A tryptophan on a helix is the landmark of our site, its broad ring flanked by leucines, a phenylalanine and a glutamate. The target is a toxin from Rhodobacterales, or possibly one domain of it, and the binder is a nanobody.

Here is the target: MPETPKEVRLSPRAVSDLEAIWLYTFETWSLEQAETYHRSIIARLDRLARGELDGADAGHIRARYRKLAVGSHIAFYRETDFGVEVIRILHQAMDFDRHF

And here is the starting nanobody, numbered sequentially along its chain: QVQLQESGGGLVQAGGSLRLSCAASGSTYGILLTGWYRQAPGKEREFVAGILSSGSTVYADSVKGRFTISRDNAKNTVYLQMNSLKPEDTAVYYCAVLILVSRSGGEPDSSPLTYWGQGTQVTVSS

The structures and effects that follow all come from modelling, and none has been checked at the bench.

At the outset, the binder's CDR1 and CDR2 gather around target E19 and W22, its framework meets target F26, L31 and E35, and its CDR3 runs past target H38 toward R50. Each variant is built on the best design so far, which we call the parent.

## Variant 1

The variant with L52->E and G106->A shows sharply reduced predicted binding. In the parent, binder L52 in CDR2 rests against target E19, W22 and L23, while G106 in CDR3 only grazes target P5. The variant has no reliable pose, so we cannot inspect its contacts. A negative charge beside target E19 is a plausible culprit, though the changes come together. We keep the parent.

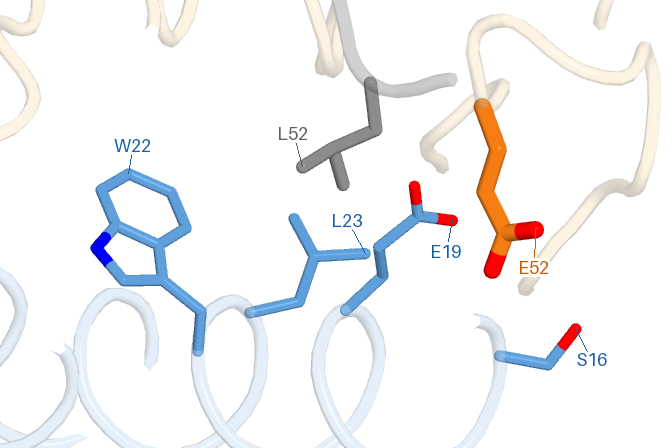
L52->E near target S16, E19, W22 and L23, with the old side chain in gray, the new in orange and target residues in blue. Dashes in these pictures mark polar contacts in a single prediction; only those that persist from model to model count as bonds in the text.

## Variant 2

With S56->D and L100->S, the modelled complex stays about as stable as before. Position 56 in CDR2 makes no lasting contact either way. In CDR3, leucine 100 lies against target L10, V15 and L18, whereas serine only brushes target L10, L18, H38 and I42. The contacts do not explain why losing that packing costs so little. Neither change is kept.

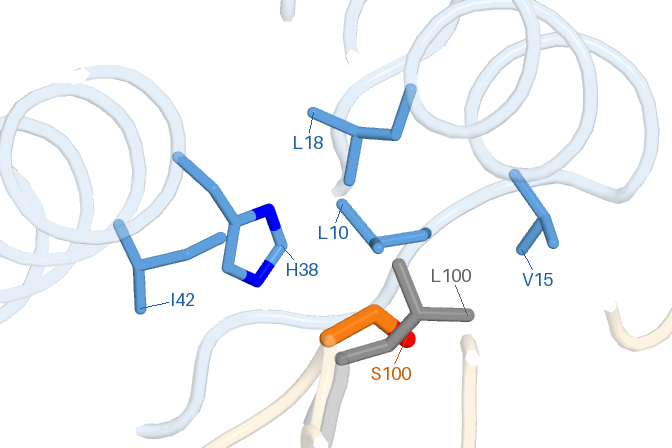
L100->S near target L10, V15, L18, H38 and I42.

## Variant 3

L32->Q is predicted to weaken binding. This CDR1 leucine sits among target E19, W22 and H38, and glutamine finds no stable contact. The pose shifts: binder I31 and L100 gain packing, but S53 loses its hydrogen bond to target E19, and L98 and I99 let go of target H38. A nonpolar side chain here seems to help seat the binder, and the leucine stays.

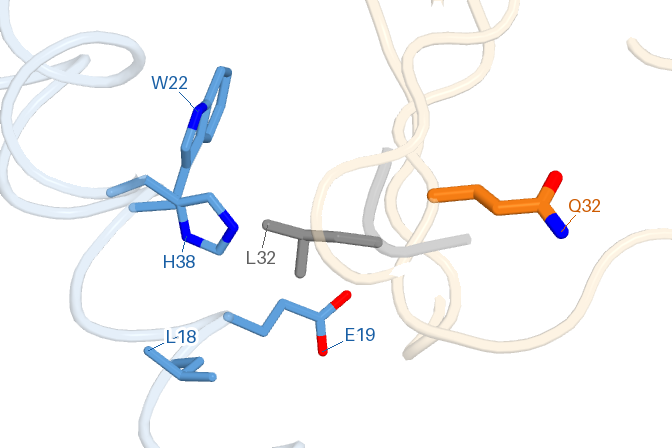
L32->Q near target L18, E19, W22 and H38.

## Variant 4

The binder with T114->I should bind less avidly than the parent. Threonine at this CDR3 position skims target R39, and isoleucine skims target E35 instead. A hydroxyl may suit these charged surroundings better, but such faint contacts explain little. The threonine remains.

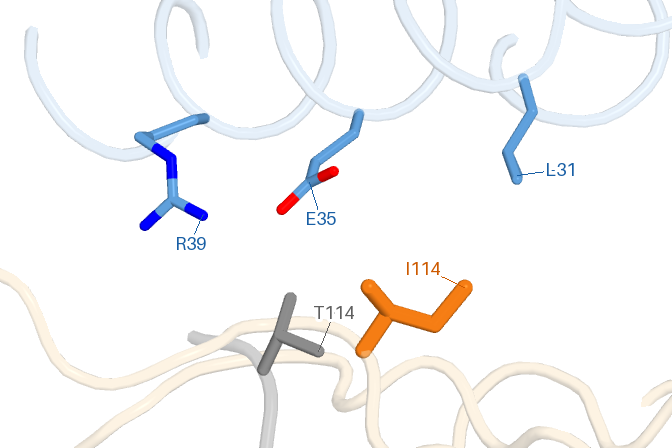
T114->I near target L31, E35 and R39.

## Variant 5

The variant with S54->P and S56->E, both in CDR2, shows reduced computed binding. Binder S54 hydrogen-bonds to target E19 through side chain and backbone, and proline, lacking both hydroxyl and amide hydrogen, loses that hold. The new glutamate brings position 56 close to the like charge of target E27. The pose also shifts, trading some CDR3 contacts for packing elsewhere. Either change could be responsible, and both are dropped.

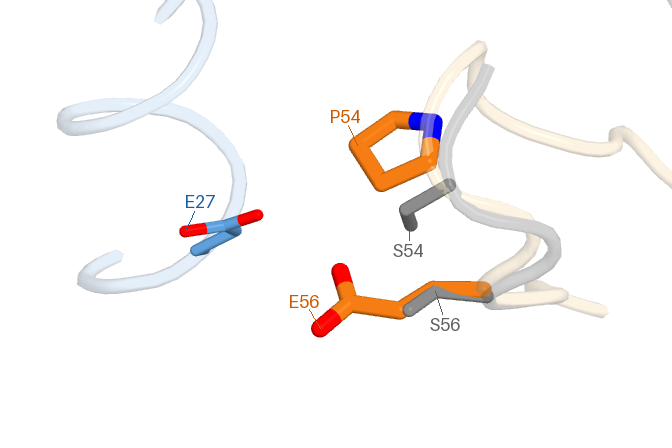
S54->P and S56->E with target E27, the old binder overlaid on the new pose.

## Variant 6

Owing to G106->R and L113->F, the predicted complex weakens. Both lie in CDR3. Arginine 106 trades a glancing touch on target P5 for glancing touches on target D46 and R50. Phenylalanine 113 covers target R39 and I42, just as leucine does. The added bulk finds no firm new partner, but the contacts do not account for the decline. The parent stands.

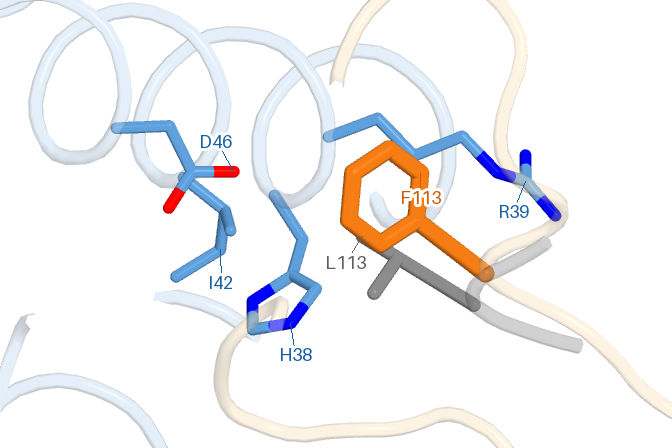
L113->F near target H38, R39, I42 and D46.

## Variant 7

Together, L33->K and P108->Q greatly weaken predicted binding. In the parent, L33 in CDR1 leans on target W22, and P108 in CDR3 on target R50. No dependable pose emerges for the variant. Burying a lysine's charge at the interface may be costly, although this pair cannot establish that. We discard both.

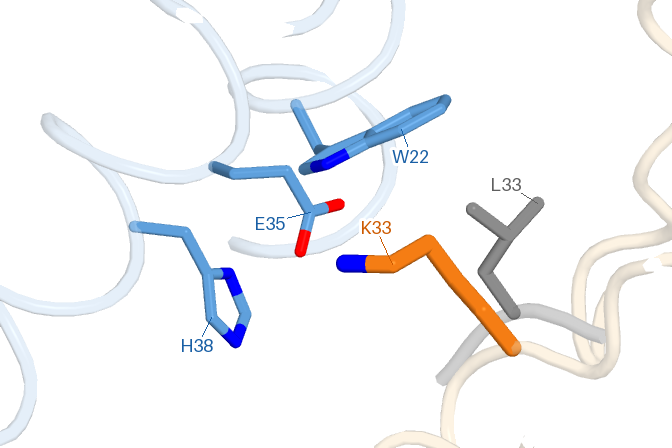
L33->K near target W22, E35 and H38.

## Variant 8

The binder with V58->F and L113->Y is expected to bind less avidly than the parent. At position 58 in CDR2, phenylalanine keeps valine's contacts with target W22 and F26 and adds target L23. Tyrosine 113, however, leaves target R39 and I42. Binder I99 also loses its backbone bond to target H38, and P108 its contact with target R50. The loosening of CDR3 may outweigh the extra packing, and neither change is kept.

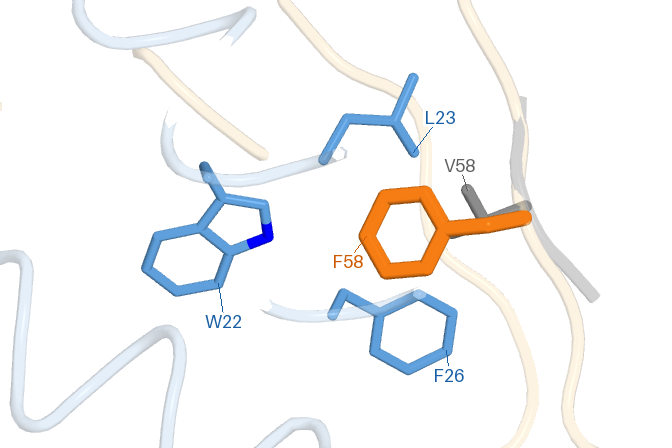
V58->F near target W22, L23 and F26.

## Variant 9

The S53->I variant shows greatly improved predicted binding. Serine at this CDR2 position hydrogen-bonds to target E19. Isoleucine gives that up and packs against target V15 and E19, while binder L100 gains a backbone hydrogen bond to target H38. Notice that even a glutamate offers hydrocarbon surface along its stem. Covering that stem and the nearby valine is probably worth more than the serine's bond. This becomes the parent.

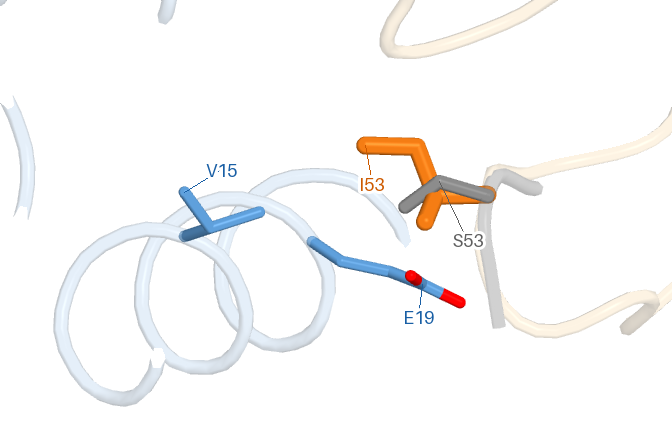
S53->I near target V15 and E19.

## Variant 10

Owing to L33->V and P108->S, the modelled complex strengthens. The smaller valine still meets target W22, serine 108 gives up proline's contact with target R50, and binder L52 slips off target L23. These losses do not explain a gain, and we cannot credit either change alone. Still, proline 108 appears dispensable, which points toward the lysine as the trouble in variant 7. Both changes are carried forward.

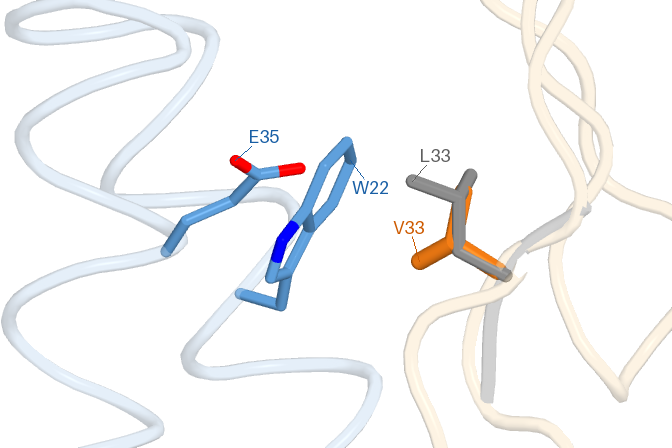
L33->V near target W22 and E35.

## Variant 11

G106->A leaves predicted binding essentially unchanged. In this parent the glycine's backbone hydrogen-bonds to target R50, while alanine makes no persistent contact, so that bond seems to matter little. Although the parent differs, the result also suggests that L52->E drove the outcome of variant 1. We keep the glycine.

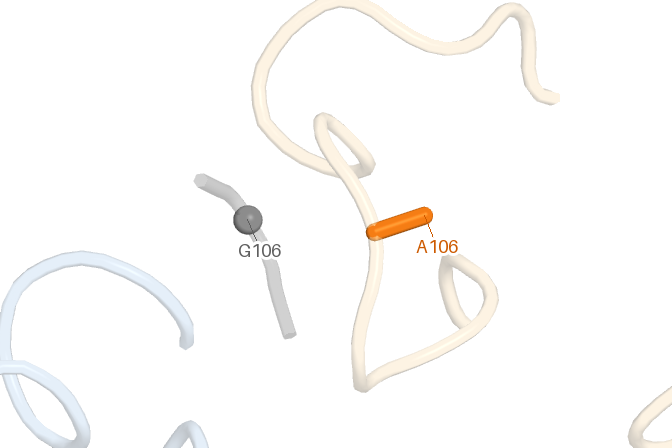
G106->A, with the old binder overlaid on the new pose and no target residue near enough to draw.

## Variant 12

The binder with I99->L and R103->N, both in CDR3, should bind more avidly than the parent. Position 99 keeps its backbone bond to target H38. Arginine 103 has no regular partner, but asparagine settles against E7 and V8 on a target strand and hydrogen-bonds to the V8 backbone. Binder S102 regains a bond to target D46, while G106 loses its bond to target R50. The short amide's fit to the strand is a likely contributor, though it is not isolated. This is our new parent.

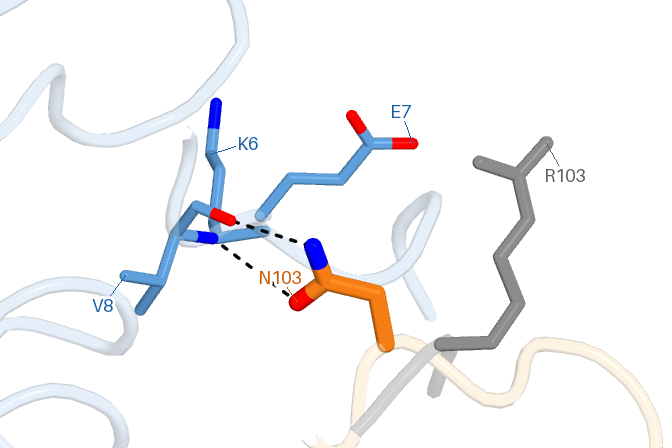
R103->N near target K6, E7 and V8.

## Variant 13

The variant with V58->A and L98->I shows reduced binding in the model. Alanine 58 still touches target F26, with less surface to offer. In CDR3, leucine 98 lies against target E35 and H38, whereas isoleucine meets target W22 and E35. Branching nearer the backbone may draw it away from the histidine, though either change could carry the cost. The parent remains.

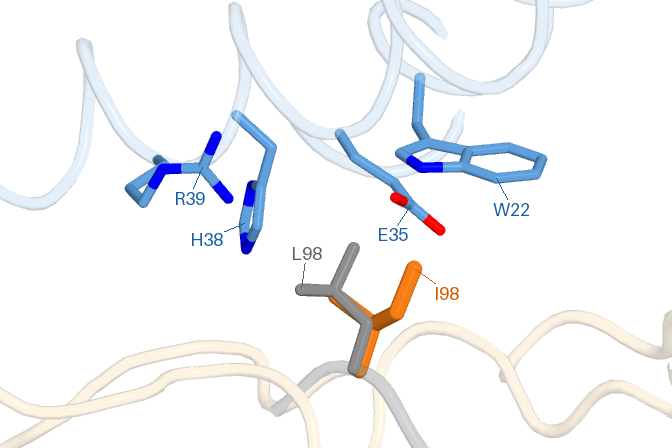
L98->I near target W22, E35, H38 and R39.

## Variant 14

With S102->N and L113->E, the computed complex weakens. Asparagine 102 loses serine's hydrogen bond to target D46, and glutamate 113 abandons target R39 and I42, forming no salt bridge with the arginine. Binder S111 and P112 pick up contacts nearby, but I53 loses target E19, and N103 loses target E7 and its bond to the V8 backbone. The new contacts apparently fail to compensate, so we drop both changes.

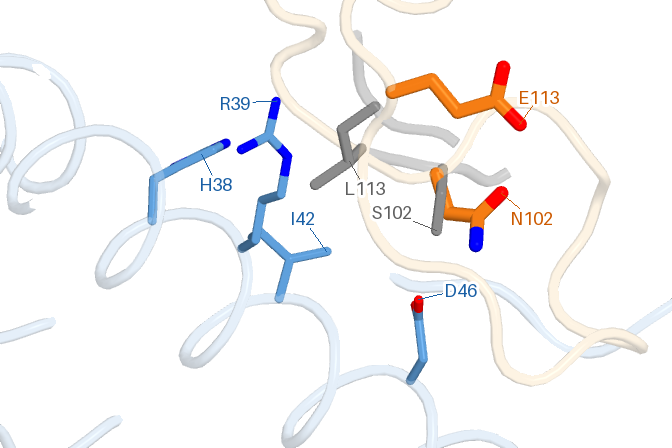
L113->E and S102->N near target H38, R39, I42 and D46.

## Variant 15

L32->Q, now on the current parent, weakens predicted binding. This time glutamine hydrogen-bonds to the backbone of target L18 and touches target H38, but it lacks leucine's packing on target E19 and W22. Binder I53 and N103 lose contacts too. In both backgrounds, then, nonpolar packing seems to serve this position better, and leucine stays.

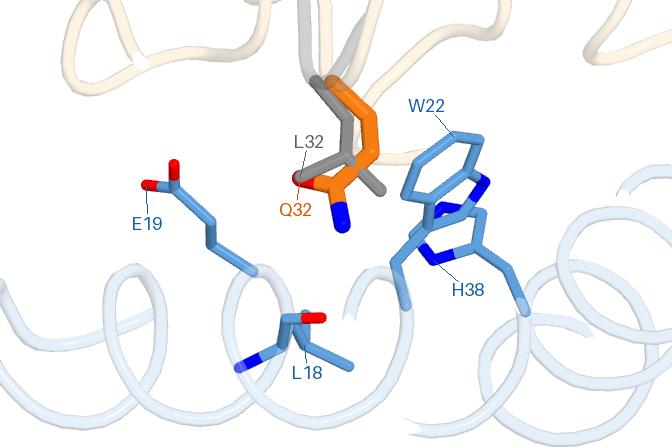
L32->Q near target L18, E19, W22 and H38.

## Variant 16

The binder with N103->S and L113->F is expected to bind less avidly than the parent. Serine 103 loses hold of target E7 and V8, perhaps because it is too short, and binder S102 loses its bond to target D46. Phenylalanine 113 adds target H38 to its contacts with R39 and I42, and binder V101 gains target I42. That extra packing does not appear to replace the polar contacts. Neither change is adopted.

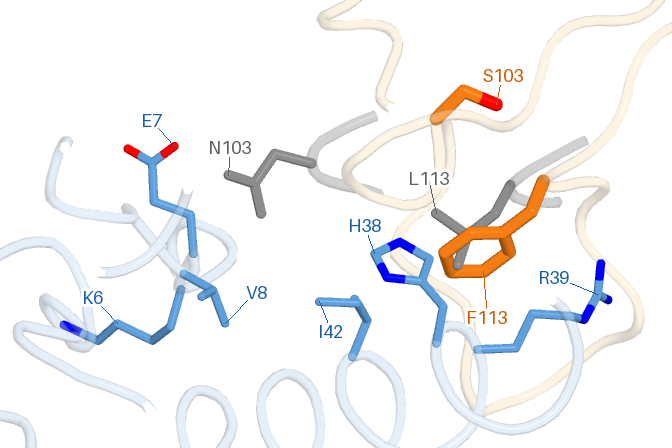
L113->F and N103->S near target K6, E7, V8, H38, R39 and I42.

## Variant 17

The variant with L52->H and G105->I shows far weaker predicted binding. Histidine 52 keeps target E19 but loses W22, while isoleucine 105 in CDR3 firms up a faint touch on target P5. Binder I53 loses its packing on target E19, S54 its backbone bond to that residue, and L98 its contact with target E35. With losses clustered in CDR2, the histidine is the likelier cause. We keep the parent.

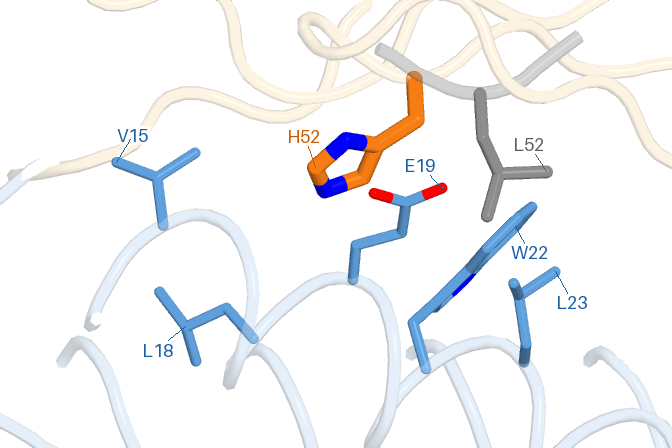
L52->H near target V15, L18, E19, W22 and L23.

## Variant 18

Owing to L98->Y, the modelled complex weakens. Tyrosine retains leucine's contacts with target E35 and H38 and even hydrogen-bonds to the E35 backbone. Elsewhere, binder V58 gains target W22, but I53 comes off target V15 and E19, and N103 off target E7. The larger ring may nudge the binder away from more valuable contacts, so leucine remains.

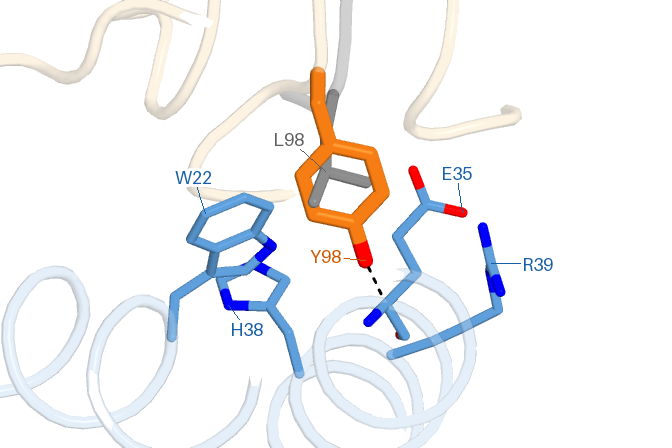
L98->Y near target W22, E35, H38 and R39.

## Variant 19

Together, L52->Y and L100->I severely weaken predicted binding. In the parent, L52 lies on target E19 and W22, and L100 lies on target L10, V15 and L18 with a backbone bond to H38. The variant yields no trustworthy pose. Position 100 tolerated serine earlier, while every variant altering position 52 fares much worse, so suspicion falls on the tyrosine without proving the case. Both changes are dropped.

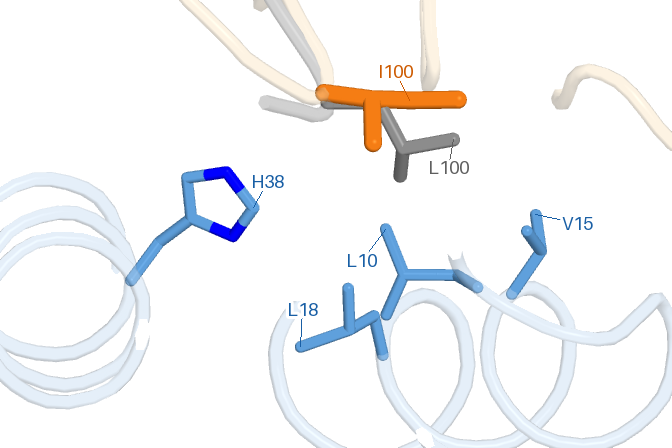
L100->I near target L10, V15, L18 and H38.

## What this target wants

The best design overall is variant 12, carrying L33->V, S53->I, I99->L, R103->N and P108->S. It is predicted to bind far better than the start, and its interface is modelled with confidence.

Its sequence is: QVQLQESGGGLVQAGGSLRLSCAASGSTYGILVTGWYRQAPGKEREFVAGILISGSTVYADSVKGRFTISRDNAKNTVYLQMNSLKPEDTAVYYCAVLLLVSNSGGESDSSPLTYWGQGTQVTVSS

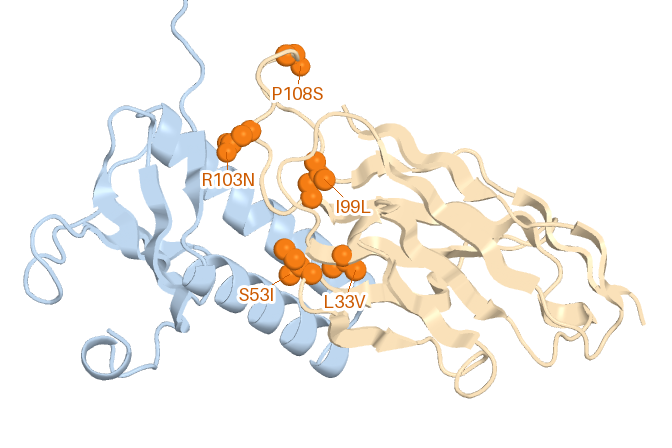
The whole final complex, with the target pale blue, the binder pale orange and side chains that differ from the start as orange spheres.

The predictions favor aliphatic side chains around target V15, E19 and W22: leucine at binder positions 32 and 52, valine at 33 and, the clearest single gain, isoleucine at 53. Beside them, binder S54 hydrogen-bonds to target E19. Binder V58 and F47 cover target F26, and Y37 bonds to target E35, though the framework residues were never varied.

Along CDR3, the models favor leucine at 98 against target E35 and H38, with the backbone at 99 and 100 bonding to that histidine. Short polar side chains suit 102 and 103, serine toward target D46 and asparagine toward the V8 backbone. Binder L113 covers target R39 and I42, and T114 bonds to R39.

The predictions disfavor glutamine at binder position 32, tyrosine at 98 and isoleucine at 114. More tentatively, since these come in pairs, they argue against charged or aromatic replacements at 52 and 113, lysine at 33, and proline at 54 with glutamate at 56. Above all, they favor side chains that fit without displacing their neighbors, because a new hydrogen bond or a larger ring here often comes with lost contacts elsewhere.